Target, a Dps family protein from Ferruginibacter: MKPNLGIPENHLQVISLELNKLLSDEFILYTKSRNYHWNIEGSNFSEMHQFYERQVNEINVMIDDIAERIRTIGFYAEARLEDYLKLTSLIEQPFTNSQNDQLKNLLGSHETIINNLRRLATLFADKHKDVGSSDFAVQLLEKHEKMAWMIRAHLSGH

Starting design, an 84-residue minibinder: NETLRLLIDLMIALIEAIVDIMEEEEADDDDFDGEPYEITSELRTALNKFRQMSATGSDDVERVARLMIQFLAILVRLYEYRRR

The predicted pose of the binder on its target:
Amino acid sequence: MKPNLGIPENHLQVISLELNKLLSDEFILYTKSRNYHWNIEGSNFSEMHQFYERQVNEINVMIDDIAERIRTIGFYAEARLEDYLKLTSLIEQPFTNSQNDQLKNLLGSHETIINNLRRLATLFADKHKDVGSSDFAVQLLEKHEKMAWMIRAHLSGH
Amino acid sequence: NETLRLLIDLMIALIEAIVDIMEEEEADDDDFDGEPYEITSELRTALNKFRQMSATGSDDVERVARLMIQFLAILVRLYEYRRR
């Protein structure tokens, strides 16, 4: 049954495409964060293991929220790893046990998503007149900005 | 490799300029879907990947080459679209 949400379907279709690209990026970020959570070693292992776990848990909640927003506006969420790899703007770096390299890799991913979410917030509100999807993008933007700050706080020199 | 870093920075500057032009044209157009939107989206994806490689100091020549090939395919698609 198609929803009647006060927004034309062709606008909702574009919104769903952008949200599926965002979903794909979140899955790549999730997987990268899990890699570092599982594989971190060193003298501050306990602190970093728990830090990465908190990041993973936050991303996991956002993934579910994004997929359900896509469903809410009447479209199917992408749910295949193959499709995520085709859609993502994120890169996956080679394996590293360097804590600083891990944090820099994740920071770059968060900042890529932040830049996109900032664009989407304006696009959804102004071009597509969907303030609900714009507000949703802003909420994710603020979460990612806070997560990025936490990563910067762990990097040397701050 | 200094040559690879310069190439990545060149690609970033070039793609940024093209995306800026495409976005200015789309802002003036009532048609917000279809091929121009898809082309701009693919350009933005390539730009994001080059930026991440620049930020991490990538020396993965094969990945850079594959992204350059992808970018060339996007440019051919843009040329064919504008020729119509």
């Amino acid at each position: 049954m198609k929803p009647n949400l006060g927004i034309p379907e062709n606008h909702l279709q574009v919104i769903s495409l952008e949200l599926n690209k965002l979903l794909s990026d979140e899955f790549i970020l999730y997987t990268k964060s899990r890699n570092y959570h599982w594989n971190i070693e060193g003298s501050n292992f306990s602190e970093m293991h728990q830090f990465y776990e908190r990041q993973v848990n936050e991303i996991n909640v956002m993934i579910d929220d994004i997929a359900e927003r896509i469903r809410t506006i009447g479209f199917y969420a992408e749910a295949r790893l193959e499709d995520y790899l085709k859609l993502t703007s994120l890169i996956e770096q080679p394996f590293t046990n360097s804590q600083n390299d891990q944090l820099k890799n994740l920071l770059g991913s968060h900042e890529t998503i932040i830049n996109n979410l900032r664009r989407l917030a304006t696009l959804f509100a102004d071009k597509h007149k969907d303030v609900g999807s714009s507000d949703f993008a802003v909420q994710l933007l603020e979460k990612h900005e806070k997560m990025a700050w936490m990563i910067r706080a762990h990097l040397s020199g701050h | 490799n200094e040559t690879l870093r310069l190439l990545i920075d060149l690609m970033i500057a070039l793609i940024e300029a093209i995306v800026d032009i495409m976005e200015e044209e789309e802002a003036d157009d009532d048609d917000f879907d279809g091929e121009p939107y898809e082309i701009t989206s693919e350009l933005r994806t390539a730009l994001n990947k080059f930026r991440q490689m620049s930020a991490t100091g990538s020396d993965d020549v094969e990945r850079v080459a594959r992204l350059m090939i992808q970018f060339l395919a996007i440019l051919v698609r843009l040329y064919e679209y504008r020729r119509r």

The site spans the target's helical residues N10 to K21 and T112 to H128, together with the loop from T88 to I91. The binder meets it mainly through its second helix and the preceding loop. All structures and outcomes here are model predictions, untested by experiment. Each candidate is compared with the baseline, the best design up to that point.

## Candidate 1: position 52

The swap is Q to Y at position 52, in the binder's second helix, where glutamine hydrogen-bonds to the backbone of target S89 and I91 and packs against L90 and I91. It is expected to lower affinity. Tyrosine touches I91 and bonds to Q93, but gives up both backbone bonds, which probably suit a slender amide better. The baseline stands.

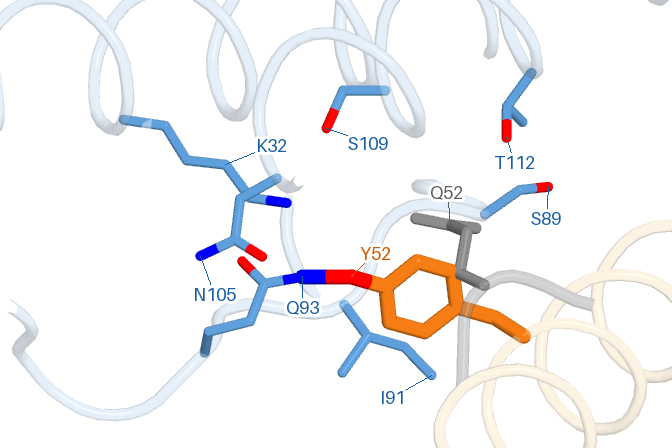
Q to Y at position 52 near target S89, I91 and Q93, with the old side chain gray, the new one orange and target residues blue. These views use one predicted model apiece and draw its polar contacts as dashes; the text follows the consensus of the predictions, so the two can differ.

## Candidate 2: positions 37 and 49

The swaps are Y to N at position 37 and K to H at position 49. Binder Y37 rests on target V14 and bonds to E18, while K49 lies against S89 and I91. The predicted complex is far weaker, and the pair is dropped. No reliable binding geometry emerges, so new contacts cannot be read. Shortening two interface side chains at once may remove too much support.

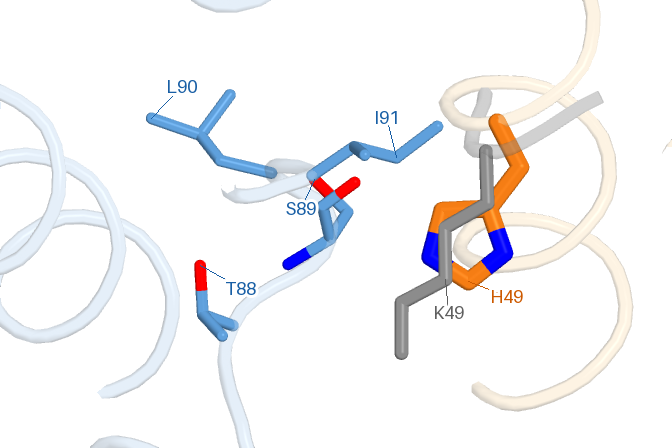
K to H at position 49, beside target T88 to I91.

## Candidate 3: position 48

The swap is N to D at position 48, where the second helix touches target S89 and T112. It is predicted to improve binding and enters the baseline. Aspartate keeps the same neighbors, so contacts do not explain the gain. Its negative charge may suit a region where binder R44 approaches target R119.

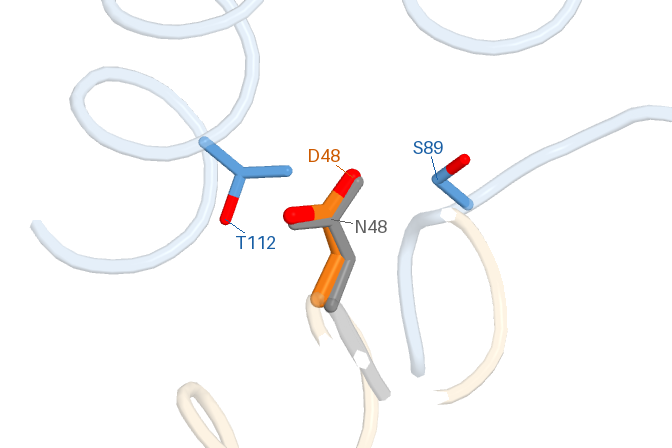
N to D at position 48, with target S89 and T112.

## Candidate 4: positions 37, 48 and 63

The swaps are Y to M at position 37, D to L at position 48 and R to E at position 63. The old residues contact, respectively, target V14 and E18, S89 and T112, and the backbone of E92. The modeled complex is destabilized, leaving the baseline unchanged. M37 keeps V14 but loses the E18 bond, L48 keeps its neighbors without the charge, and E63 makes no lasting contact. Any of these could be responsible.

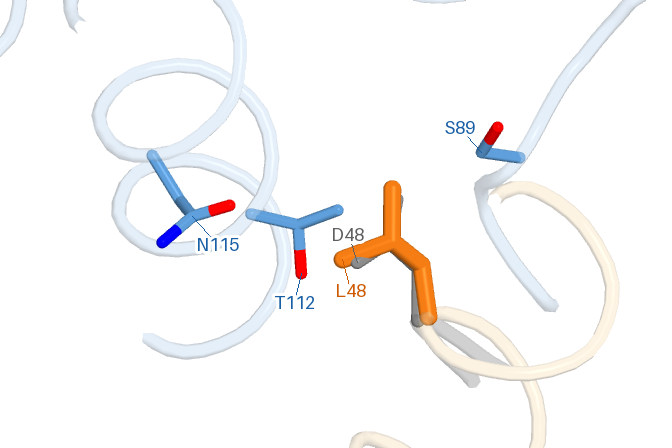
D to L at position 48, with target S89, T112 and N115.

## Candidate 5: position 34

The swap is G to Y at position 34, early in the second helix, where glycine has no steady partner. Predicted affinity stays level, and the swap is not adopted. The ring covers target Q13, V14 and L17, but binder F32 leaves K127 and T45 loses its bond to S89, perhaps canceling the benefit.

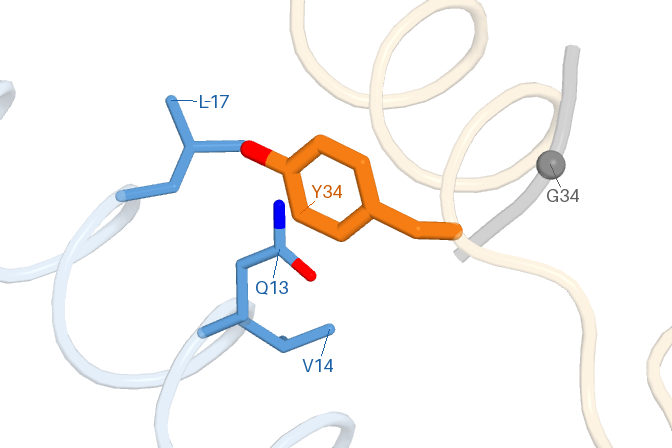
G to Y at position 34, with target Q13, V14 and L17.

## Candidate 6: positions 26, 27 and 34

The swaps are E to Y at position 26, A to L at position 27 and G to Y at position 34. Binder E26 and A27, in the first helix, only graze target K127, and G34 has no stable contact. Modeling suggests that the binder gains affinity, and all three are carried forward.

Y34 again covers Q13, V14 and L17, while Y26 has no steady partner. The backbones of binder L27, D30 and F32 bond to target K127, H11 and N10, respectively. Since Y34 alone is neutral, the first-helix swaps appear to contribute, possibly by repositioning the loop.

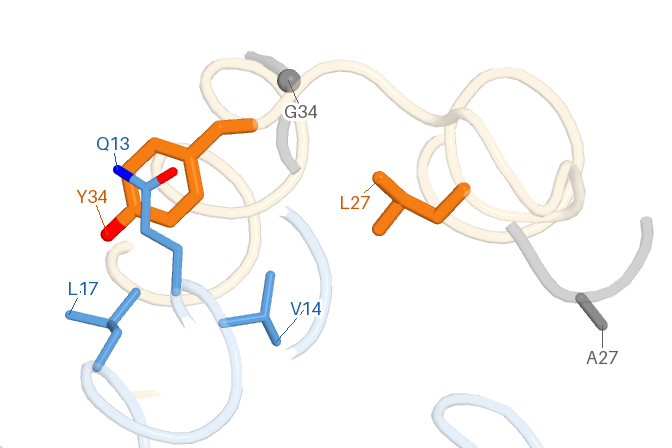
G to Y at position 34 and A to L at position 27, with target Q13, V14 and L17.

## Candidate 7: positions 28 and 44

The swaps are D to Q at position 28 and R to Q at position 44. Binder D28 brushes target K127, and R44 packs against the like-charged R119. The pair is expected to leave affinity intact and is not kept. Neither glutamine holds a contact, so relief from repulsion may be offset by lost packing. Binder Y26 meanwhile engages K127 and H128, as the loop's bonds to N10 and H11 lapse.

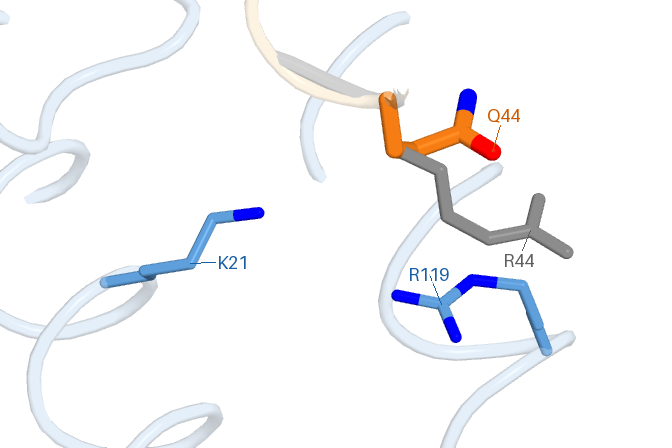
R to Q at position 44, with target K21 and R119.

## Candidate 8: positions 27, 41 and 45

The swaps are L to Y at position 27, S to Q at position 41 and T to A at position 45. Binder L27 bonds through its backbone to target K127, while S41 and T45 both bond to K21. The candidate is predicted to be far looser than the baseline and is set aside. Y27 scarcely reaches K127, Q41 turns to L17, and A45 touches L87. Losing both hydroxyl partners of K21 is a plausible cause, though loop contacts also disappear.

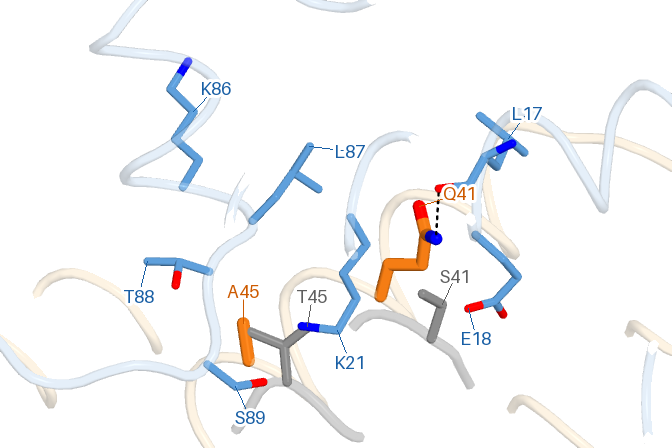
T to A at position 45 and S to Q at position 41, with target L17, K21 and L87.

## Candidate 9: positions 34 and 44

The swaps are Y to F at position 34 and R to K at position 44. Binder Y34 covers target Q13, V14 and L17, and R44 lies against R119. Together the swaps are expected to impair binding severely, and neither is retained. F34 covers the same residues, whereas K44 keeps the repulsive charge without the packing, and binder D48 and Q52 lose contact with T112. This hints at the lysine, but the missing tyrosine hydroxyl cannot be excluded.

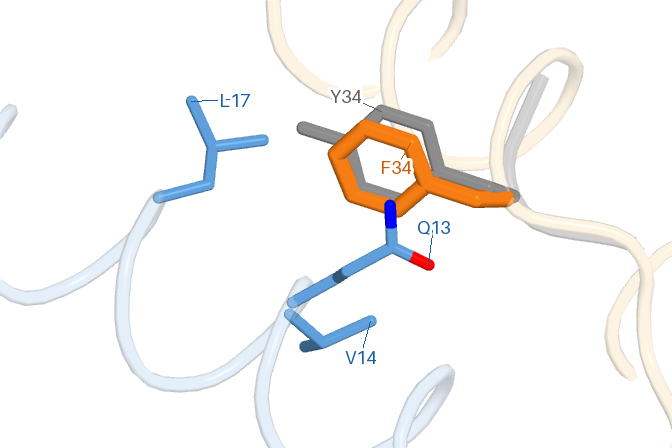
Y to F at position 34, with target Q13, V14 and L17.

## Candidate 10: positions 28, 37 and 52

The swaps are D to N at position 28, Y to Q at position 37 and Q to N at position 52. Binder D28 grazes target K127, Y37 spans V14, L17 and E18, and Q52 bonds to the S89 and I91 backbone. In the model, the complex is destabilized, so the baseline holds. N28 changes little, Q37 retains only V14, and N52 trades its backbone bonds for one to T112. Asparagine may be too short here, and glutamine a poor substitute for a broad ring.

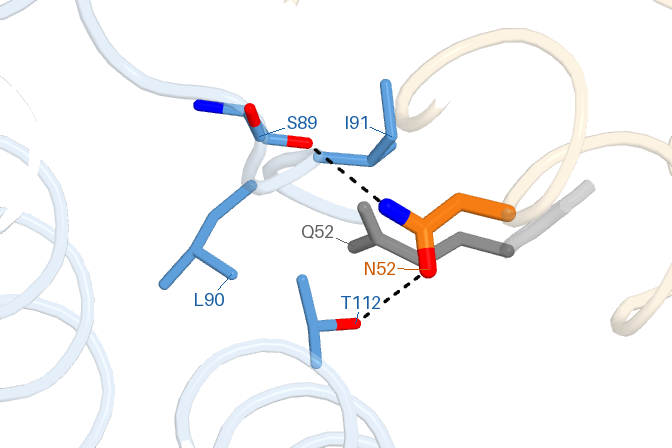
Q to N at position 52, with target S89, L90, I91 and T112.

## Candidate 11: positions 29 and 63

The swaps are D to Y at position 29 and R to Y at position 63. Binder D29, in the loop, lacks a steady partner, while R63, in the third helix, touches target I91 and bonds to the E92 backbone. Computed affinity stays level, and the pair is passed over. Y29 packs against L123, K127 and H128, and Y63 keeps only I91. Lost backbone bonds to K127 and H11 may offset the added packing.

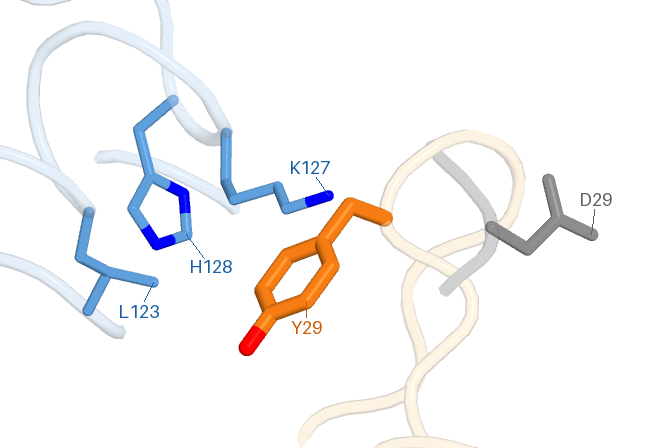
D to Y at position 29, with target L123, K127 and H128.

## Candidate 12: positions 32, 42 and 45

The swaps are F to Q at position 32, E to Q at position 42 and T to D at position 45. Binder F32 contacts target N10, H11, V14 and H128, E42 has no lasting partner, and T45 bonds to K21. Modeling suggests a large loss of affinity, and the swaps are discarded. D45 forms a salt bridge with K21 and Q42 remains free, but Q32 barely reaches N10, and binder Y34 and Y37 both leave L17. The salt bridge apparently cannot compensate for these losses.

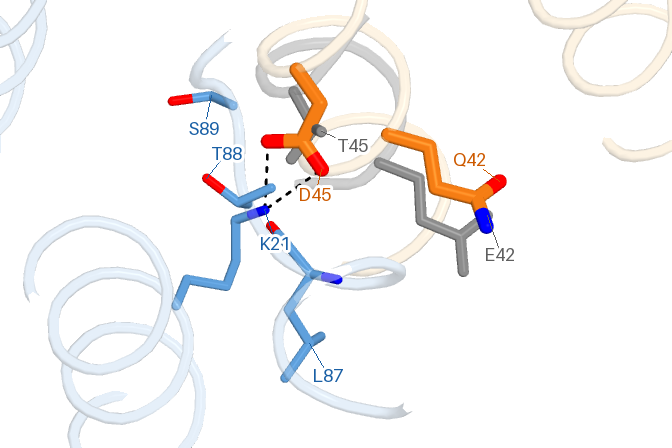
T to D at position 45 and E to Q at position 42, with target K21 and L87 to S89.

## Candidate 13: position 56

The swap is T to L at position 56, a second-helix residue without steady target contact. It is expected to leave affinity unchanged, and the baseline keeps threonine. Leucine only skims target I91, Q93 and N105, probably burying too little surface to matter.

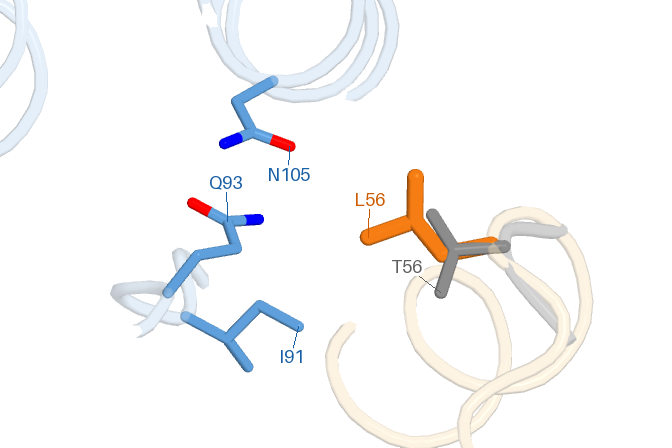
T to L at position 56, with target I91, Q93 and N105.

## Candidate 14: positions 29 and 63

The swaps are D to A at position 29 and R to L at position 63. Binder D29 has no stable contact, and R63 meets target I91 and the E92 backbone. The candidate is computed to be tighter and becomes the baseline. L63 touches I91 lightly, the A29 backbone bonds to K127, and binder Y26 engages K127 and H128, while backbone bonds from L27, D30 and F32 are lost. The loop may settle more favorably, but neither swap can be credited alone.

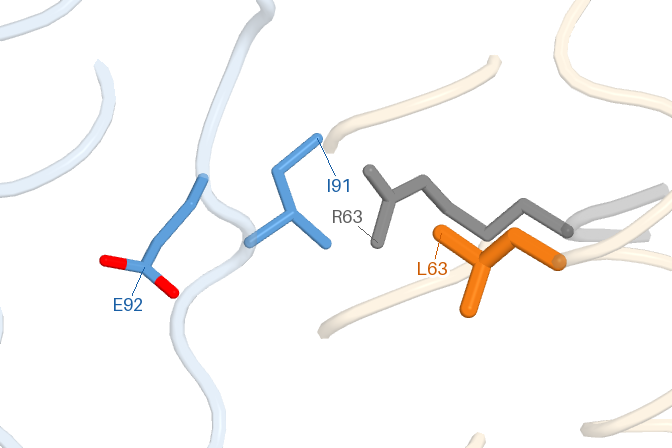
R to L at position 63, with target I91 and E92.

## Candidate 15: positions 32 and 45

The swaps are F to A at position 32 and T to S at position 45. Binder F32 packs against target N10, H11, V14 and H128, and T45 bonds to K21. The pair is predicted to improve binding and is adopted. S45 bonds to both K21 and S89. A32 touches H11 and bonds through its backbone to N10, while binder D31 gains bonds to N10 and K127. A small residue may let the loop approach more closely, although the two contributions cannot be separated.

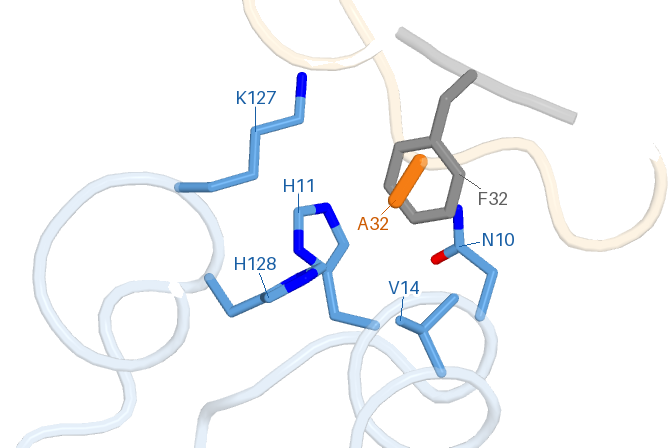
F to A at position 32, with target N10, H11, V14, K127 and H128.

## What the target favors

Candidate 15 is the best design overall, with a confidently modeled interface and predicted binding far better than at the start.

Final design: NETLRLLIDLMIALIEAIVDIMEEEYLDADDADYEPYEITSELRSALDKFRQMSATGSDDVELVARLMIQFLAILVRLYEYRRR

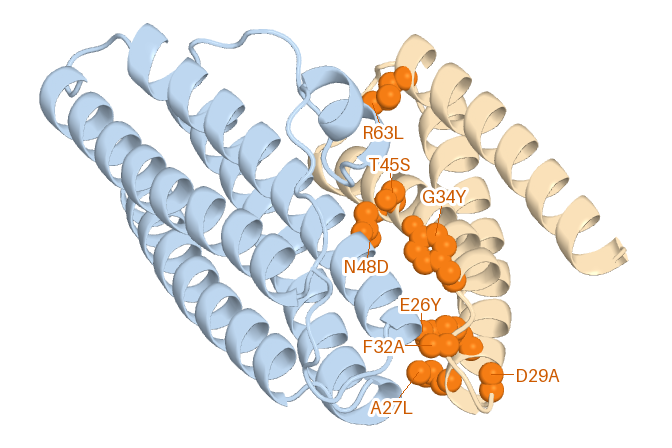
The final complex, with the target pale blue, the binder pale orange and side chains that differ from the start as orange spheres.

The predictions favor a second helix with tyrosines at positions 34 and 37 over target V14 and L17, the latter tyrosine also bonding to E18. They favor small hydroxyl side chains at 41 and 45 for K21, aspartate at 48 beside S89 and T112, lysine at 49 along the target loop, and glutamine at 52 to reach that loop's backbone. At the other end, they favor binder Y26 against target K127 and H128, with alanines at 29 and 32 in a loop that bonds to N10 and K127. Leucines at 27 and 63 accompany predicted gains, but only in combination with other swaps.

The same predictions argue against replacing binder Y37 or Q52, removing the hydroxyls that face K21, or pairing phenylalanine at 34 with lysine at 44, though most of this evidence comes from combined swaps. Added bulk at 29 or 56 brings no predicted benefit in the candidates tried.